# Refining a minibinder against a YafO family toxin

The starting design is a 65-residue minibinder of three helices, and its modelled position on the target is uncertain. That target is the type II toxin-antitoxin system YafO family toxin from Glaesserella parasuis. All structures and binding outcomes here are computed predictions, not measurements.

Target sequence: MVEIYLSPFVIMTDGLAKLINDLMLLEQSMGHFRPDTIGNWGAFEENPRAMLALVKKVHVAVSNEDFERWKKKTGQNRKSDNYLIYTKHELEENTFLILDFITPDAHQKIKSKLSDIVLFAEIFQNCHSAKIAEHFRRFEEIK

Starting binder sequence: SFFSWLEADYKSNKGNPQYIKDLKEYYEILEKMIEDKDDATSDRLSSMLKAIERVLKEAEEEEAA

Predicted structure:
Amino acid sequence: MVEIYLSPFVIMTDGLAKLINDLMLLEQSMGHFRPDTIGNWGAFEENPRAMLALVKKVHVAVSNEDFERWKKKTGQNRKSDNYLIYTKHELEENTFLILDFITPDAHQKIKSKLSDIVLFAEIFQNCHSAKIAEHFRRFEEIK
Amino acid sequence: SFFSWLEADYKSNKGNPQYIKDLKEYYEILEKMIEDKDDATSDRLSSMLKAIERVLKEAEEEEAA
Repeated sequence: MVEIYLSPFVIMTDGLAKLINDLMLLEQSMGHFRPDTIGNWGAFEENPRAMLALVKKVHVAVSNEDFERWKKKTGQNRKSDNYLIYTKHELEENTFLILDFITPDAHQKIKSKLSDIVLFAEIFQNCHSAKIAEHFRRFEEIK
Repeated sequence: SFFSWLEADYKSNKGNPQYIKDLKEYYEILEKMIEDKDDATSDRLSSMLKAIERVLKEAEEEEAA
């Protein structure tokens, strides 16, 4: 059973909720199933704190132009300027924190935001089970 | 950087009373997070709290005008 939490400043919309559900399909399939909204999947390898806090990102398609550009590309070659940023808890099974959704211009904006993103990822990773719910709102899936 | 993002977010949601209620809730969440954190983490969270307070004061002043 997947448990998904939200960083304090993540604002839910129907669009973001769908992207989070798509992200879980990618994660639960260990990358074998990649929804058409999800492209490049990676980490922030040049940032040691982000790596230690297991911060990852996916590029996502949001506009018609994004989807058209991606029709000619596959998998990791599907890049965009919209990032969904998250972390998987190292110790709590199937437990995730959504850290940020940055659109547009994510590649520029991430440099000034990454330090704050990593702060919440670190807080999350240091929380045990019941403490997580004390600090973070739970994502309610949209059916 | 956090304040710059928050200021832009506030401007995009200007006039939405639900946004202000949500921001007050975020303040309370961050306040609870500060408990039993190391000094560096507490300072970072406190800086975020001050940014929220500034935006809430700005919203209050605009309503009074």

Each variant mutates the baseline, meaning the best binder so far, and is compared with it.

## 1. F2Y and K37N

F2 sits in the binder's first helix and K37 in a loop, and neither has reliable contacts to start with. The binder is changed by F2Y and K37N, and predicted binding improves.

Y2 packs against target F9, while N37 grazes target I123. The added hydroxyl or the removed positive charge may help the binder settle, but their effects cannot be separated. Both mutations enter the baseline.

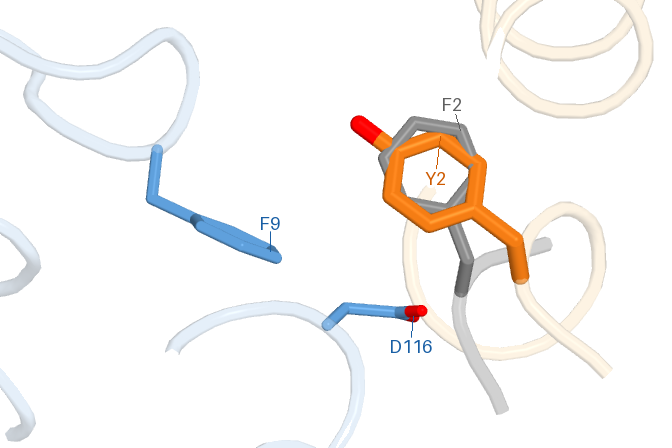
F2Y near target F9 and D116, with the old side chain in gray, the new one in orange and target residues in blue. The close-ups each come from a single predicted structure, whose polar contacts are dashed; the text counts only contacts that most of the models share.

## 2. D22N and Y26H

In helix 2, binder D22 touches target I11, hydrogen-bonds to the M12 backbone and forms a salt bridge with R137. Binder Y26 lies against target S7, P8, V10 and R137, hydrogen-bonding to R137 and the backbone of S7 and V10. The modelled complex suggests that D22N with Y26H greatly loosens binding.

The binder no longer has a dependable placement. Neutralizing the aspartate while shortening the aromatic side chain may dismantle this polar network. The baseline stays.

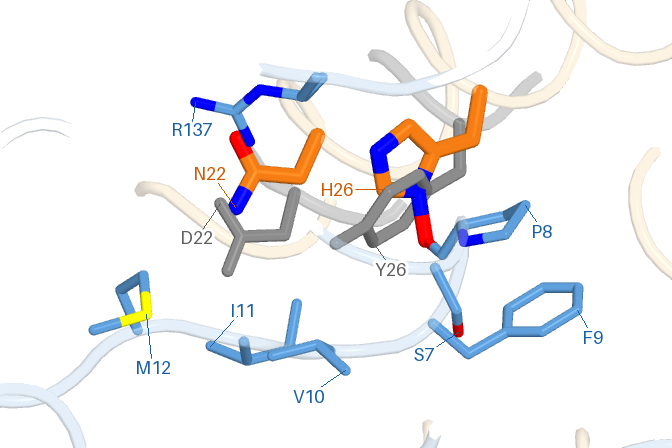
Y26H and D22N beside target residues S7 through M12 and R137.

## 3. E25G

Binder E25, in helix 2, forms a salt bridge with target R137. With E25G, predicted affinity falls.

G25 makes no lasting contact. Binder D22 and Y26 lose some packing, and helix 1 trades a contact with target F9 for contacts with target D116. Glycine's flexibility may weaken helix 2, and the mutation is dropped.

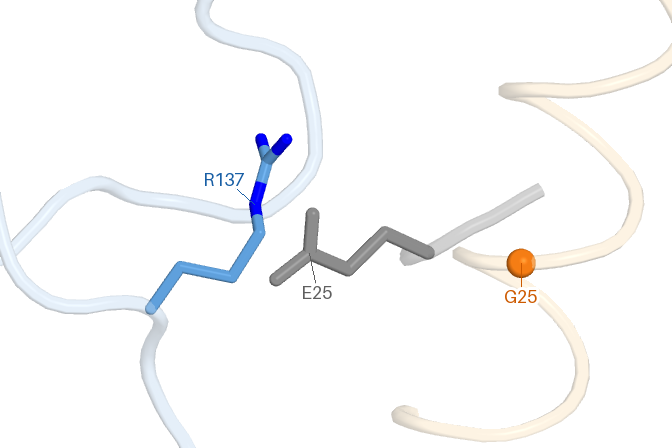
E25G beside target R137.

## 4. E25T

E25T replaces the same salt-bridging glutamate with a short polar residue. The predicted result is no net effect on binding.

T25 only brushes target R137, so this salt bridge seems dispensable. That points to backbone flexibility, more than lost charge, as glycine's problem. The baseline keeps E25.

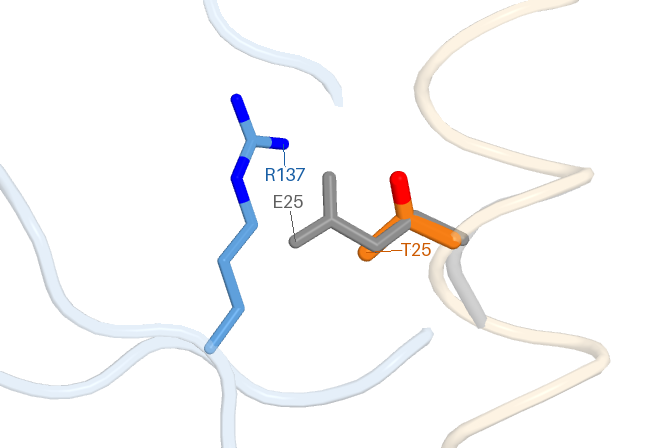
E25T beside target R137.

## 5. D22L and M33Y

Binder D22 pairs with target R137, while M33, farther along helix 2, nestles against target F120, H135 and F136. Modelling suggests that D22L with M33Y loosens binding sharply.

The binder's placement becomes uncertain. Leucine cannot form the salt bridge, and tyrosine may crowd an aromatic patch that accommodates flexible methionine. Either could be responsible, and neither is kept.

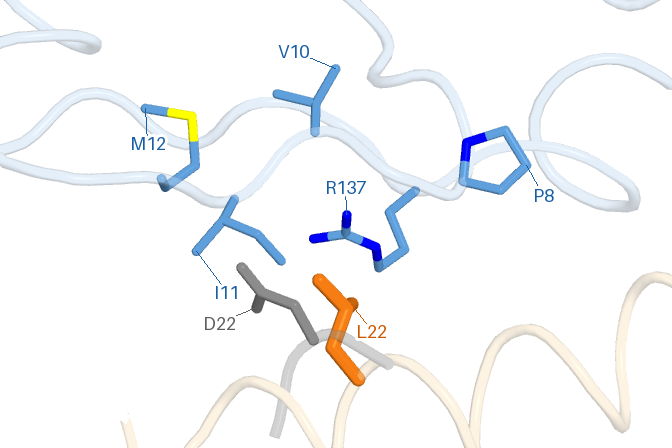
D22L with target P8, V10, I11, M12 and R137.

## 6. Y19W

Binder Y19, in helix 2, rests on target I11. When Y19W enlarges its ring system, predicted affinity falls.

No reliable binding arrangement emerges. The indole may be too bulky here, and Y19 stays.

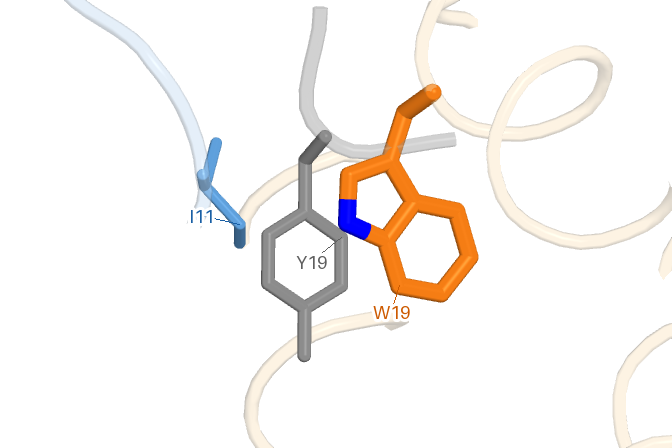
Y19W beside target I11.

## 7. Y19R

Y19R exchanges the ring that touches target I11 for a flexible, positive side chain. Predicted binding is impaired.

The binder again lacks a settled position. A charged group is plausibly a poorer partner for isoleucine, and the baseline is unchanged.

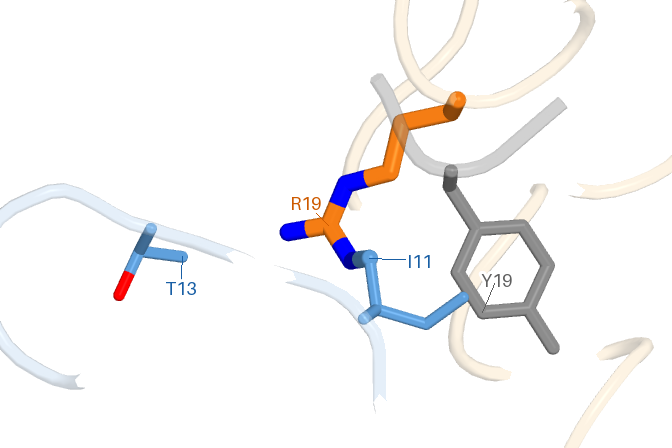
Y19R with target I11 and T13.

## 8. Y26D

Binder Y26 spans target S7, P8, V10 and R137 through packing and hydrogen bonds. The modelled complex suggests that Y26D greatly tightens binding.

D26 touches target P8, forms a salt bridge with R137 and hydrogen-bonds to the F9 backbone. Binder L6 and L23 now reach target F9, and binder M33 reaches target P8. Binder E25 gives up its salt bridge, while binder W5 and D22 leave target K113 and I11, respectively. A short carboxylate probably satisfies both arginine and backbone while letting hydrophobic neighbours close in. Y26D joins the baseline.

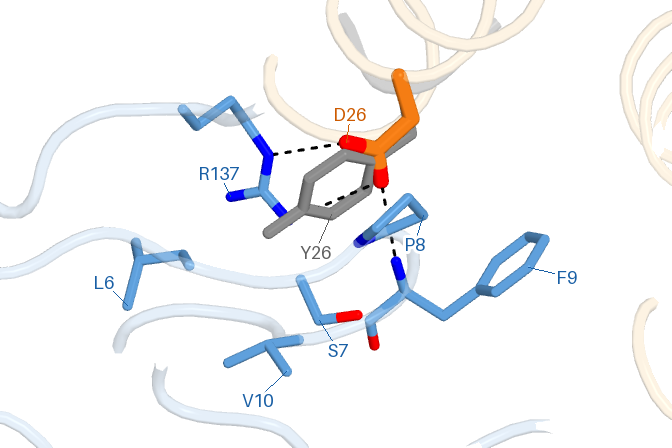
Y26D with target residues L6 through V10 and R137.

## 9. D26F

Binder D26 now links target R137 to the target's F9 backbone. With D26F, predicted affinity falls steeply.

F26 lies against target P8 and F9 but makes neither polar interaction, and binder L6 and L23 come away from F9. Hydrophobic bulk apparently cannot replace the compact acid, so D26 remains.

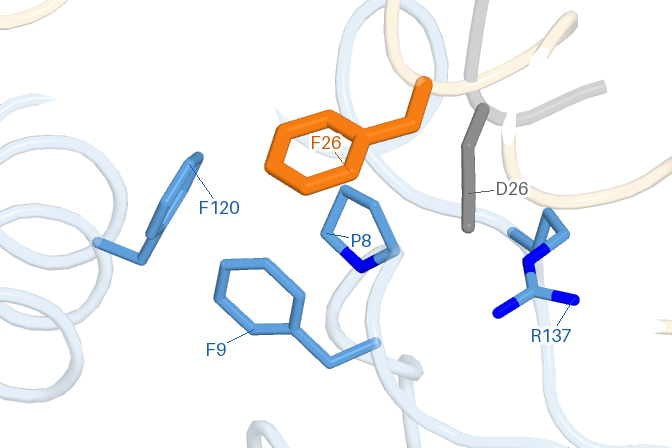
D26F with target P8, F9, F120 and R137.

## 10. I29L

Binder I29, in helix 2, contacts target H135, F136 and R137. The binder is changed by I29L, and predicted binding is enhanced.

L29 keeps those partners and adds target E134, while binder L30 gains target P8. Moving the side chain's branch away from the backbone may suit both the helix and this surface. I29L is carried forward.

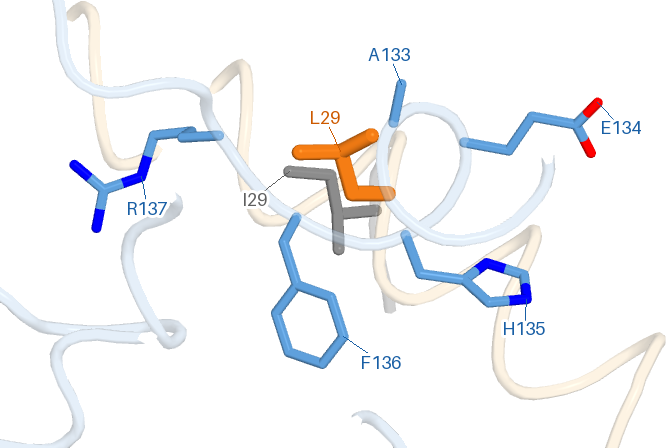
I29L with target residues A133 through R137.

## 11. Y2H and D36Y

Binder Y2 now hydrogen-bonds to target D116. Binder D36, at the end of helix 2, forms a salt bridge with target K131 and a hydrogen bond with H135, but sits near the target's negative E134. Modelling suggests that Y2H with D36Y leaves binding about the same.

H2 scarcely reaches target D116. Y36 lies against target K131 and H135 and hydrogen-bonds to K131, and binder T41 gains target L119. New packing and reduced repulsion may offset the lost polar contacts. Neither mutation is adopted.

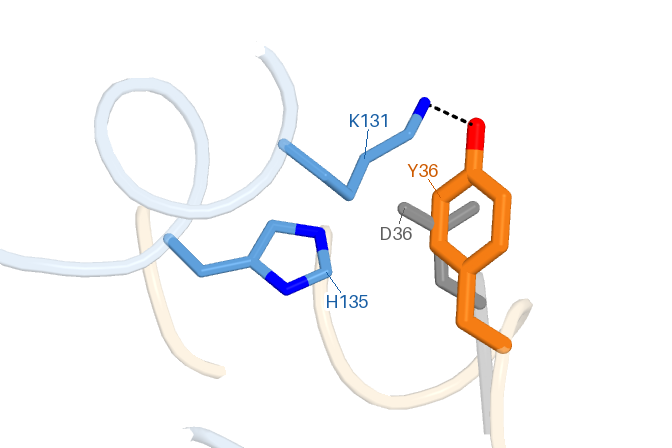
D36Y with target K131 and H135.

## 12. L6V and L30I

Binder L6, in helix 1, touches target F9, and binder L30, in helix 2, touches target P8 and F120. With L6V and L30I, predicted affinity holds steady.

V6 has no persistent contact, and I30 keeps only P8. Target F9 also loses packing from binder L23 and I52 and its hydrogen bond to binder D26, while binder W5 gains target K113. The contacts do not explain why these losses cost so little. The baseline keeps both leucines.

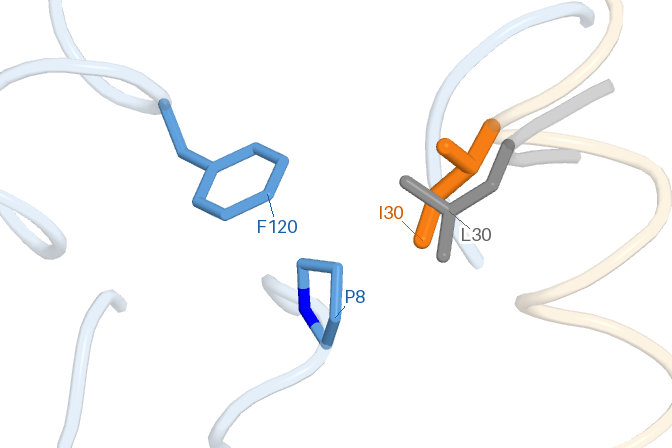
L30I with target P8 and F120.

## 13. T41A

Binder T41, in helix 3, leans on target I123. T41A trims this side chain, and predicted binding improves.

A41 only skims target L119, so added contact does not explain the gain. Alanine's preference for helices may contribute. T41A enters the baseline.

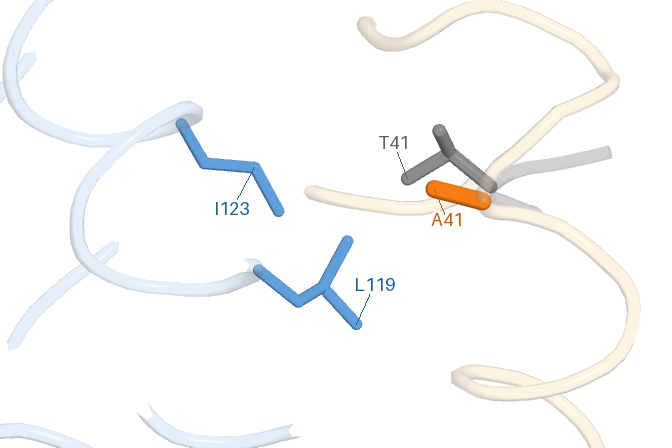
T41A with target L119 and I123.

## 14. S4E and K32A

Binder S4, in helix 1, has no regular target partner, whereas K32, in helix 2, lies against target E134. The modelled complex suggests that S4E with K32A loosens binding.

E4 finds no partner either, and A32 just grazes target E134 and H135. Binder Y2 moves from target D116 to F9, and binder D9 leaves target I11. Both mutations make the binder more negative, which may be unfavorable near the target's acidic residues. Neither is kept.

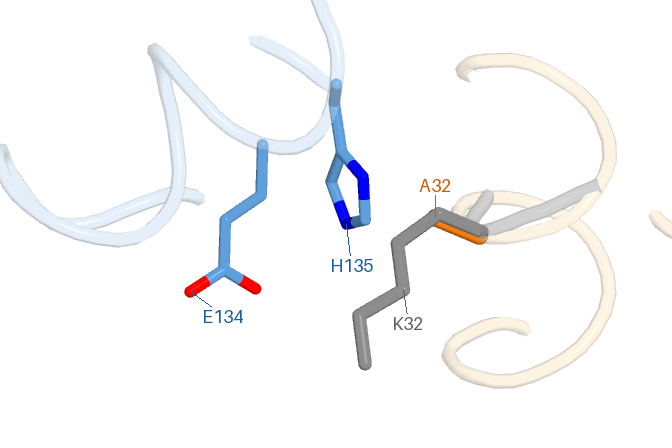
K32A with target E134 and H135.

## 15. Y19F

Y19F removes only the hydroxyl from the binder ring that rests on target I11. Predicted affinity falls.

F19 still touches I11, so the contacts offer no explanation. With tryptophan and arginine also disfavored, this site may prefer a ring of tyrosine's size with a polar tip. Y19 stays.

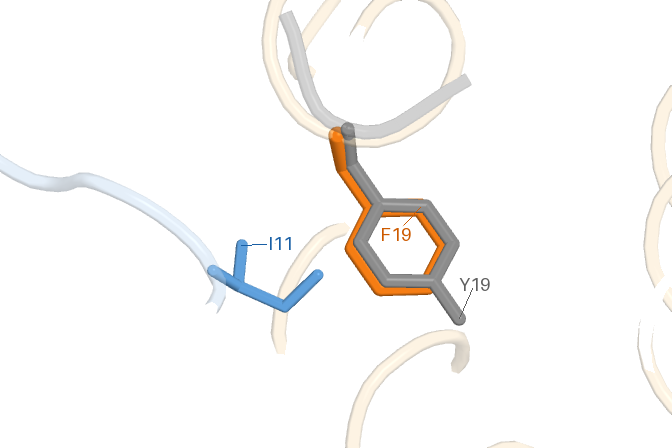
Y19F beside target I11.

## 16. D26A

D26A removes the binder carboxylate that engages target R137 and the F9 backbone. Predicted binding weakens.

A26 touches target P8 and F9 without either polar link. Binder E25 regains its salt bridge to target R137, but binder D9 and N13 leave target I11. Small size alone appears insufficient, and the baseline retains D26.

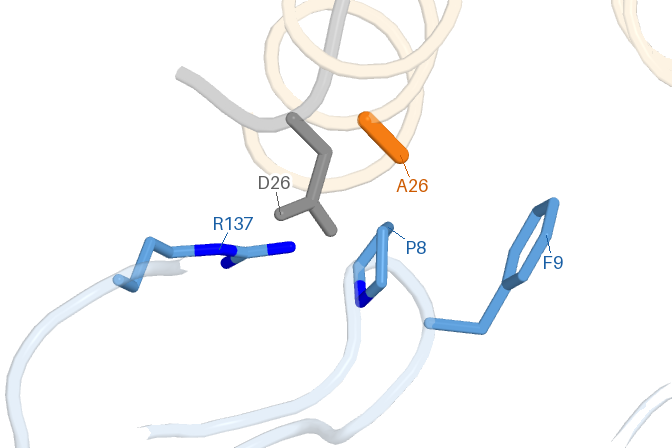
D26A with target P8, F9 and R137.

## 17. D43R

Binder D43, in helix 3, has no sustained contact with the target. Modelling suggests that D43R greatly loosens binding.

R43 makes none either, yet binder Y2 shifts from target D116 to F9, and binder L6 loses F9. Local contacts do not explain the result, though charge reversal beside binder R44 might disturb the helical bundle. D43 stays.

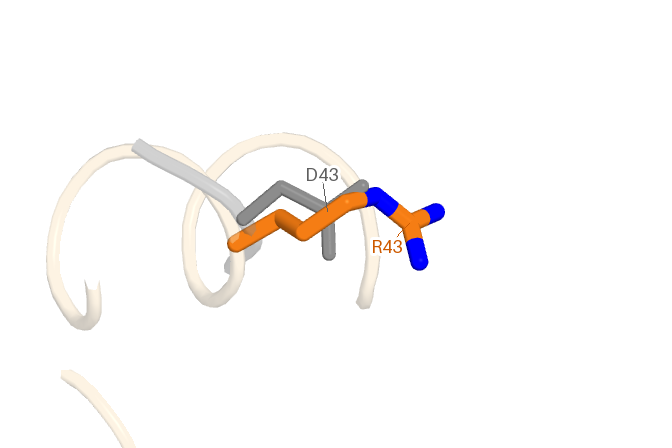
D43R, with no target residue near enough to be drawn.

## The final design

The best design is variant 13, which carries F2Y, Y26D, I29L, K37N and T41A. It is predicted to bind far better than the starting design, and its interface is modelled with confidence.

Final binder sequence: SYFSWLEADYKSNKGNPQYIKDLKEDYELLEKMIEDNDDAASDRLSSMLKAIERVLKEAEEEEAA

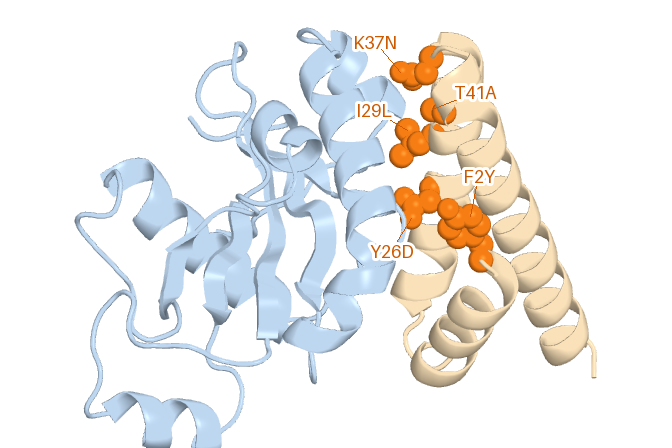
The whole final complex, with the target in pale blue, the binder in pale orange and side chains that differ from the start as orange spheres.

## What this target wants from a binder

The predictions favor an interface centred on helix 2, with a short acid at binder position 26 to engage target R137 and the F9 backbone. Binder D22 supplies another salt bridge to the same arginine.

Hydrophobic side chains surround this polar anchor. Leucine is preferred to isoleucine at binder position 29, against target E134 through R137, and tyrosine is favored at 19, against target I11. Binder W5, L6, L23, M48 and I52 cover target F9, while binder L30, M33, L45 and M48 meet target F120. At the edges, binder Y2 and R44 make polar contacts with target D116, and alanine is preferred to threonine at binder position 41.

The predictions disfavor aromatic residues or alanine at binder position 26, glycine at 25, arginine at 43, and tryptophan, arginine or phenylalanine at 19. They also suggest caution in changing binder S4, D22, K32 or M33, although that evidence comes only from paired mutations.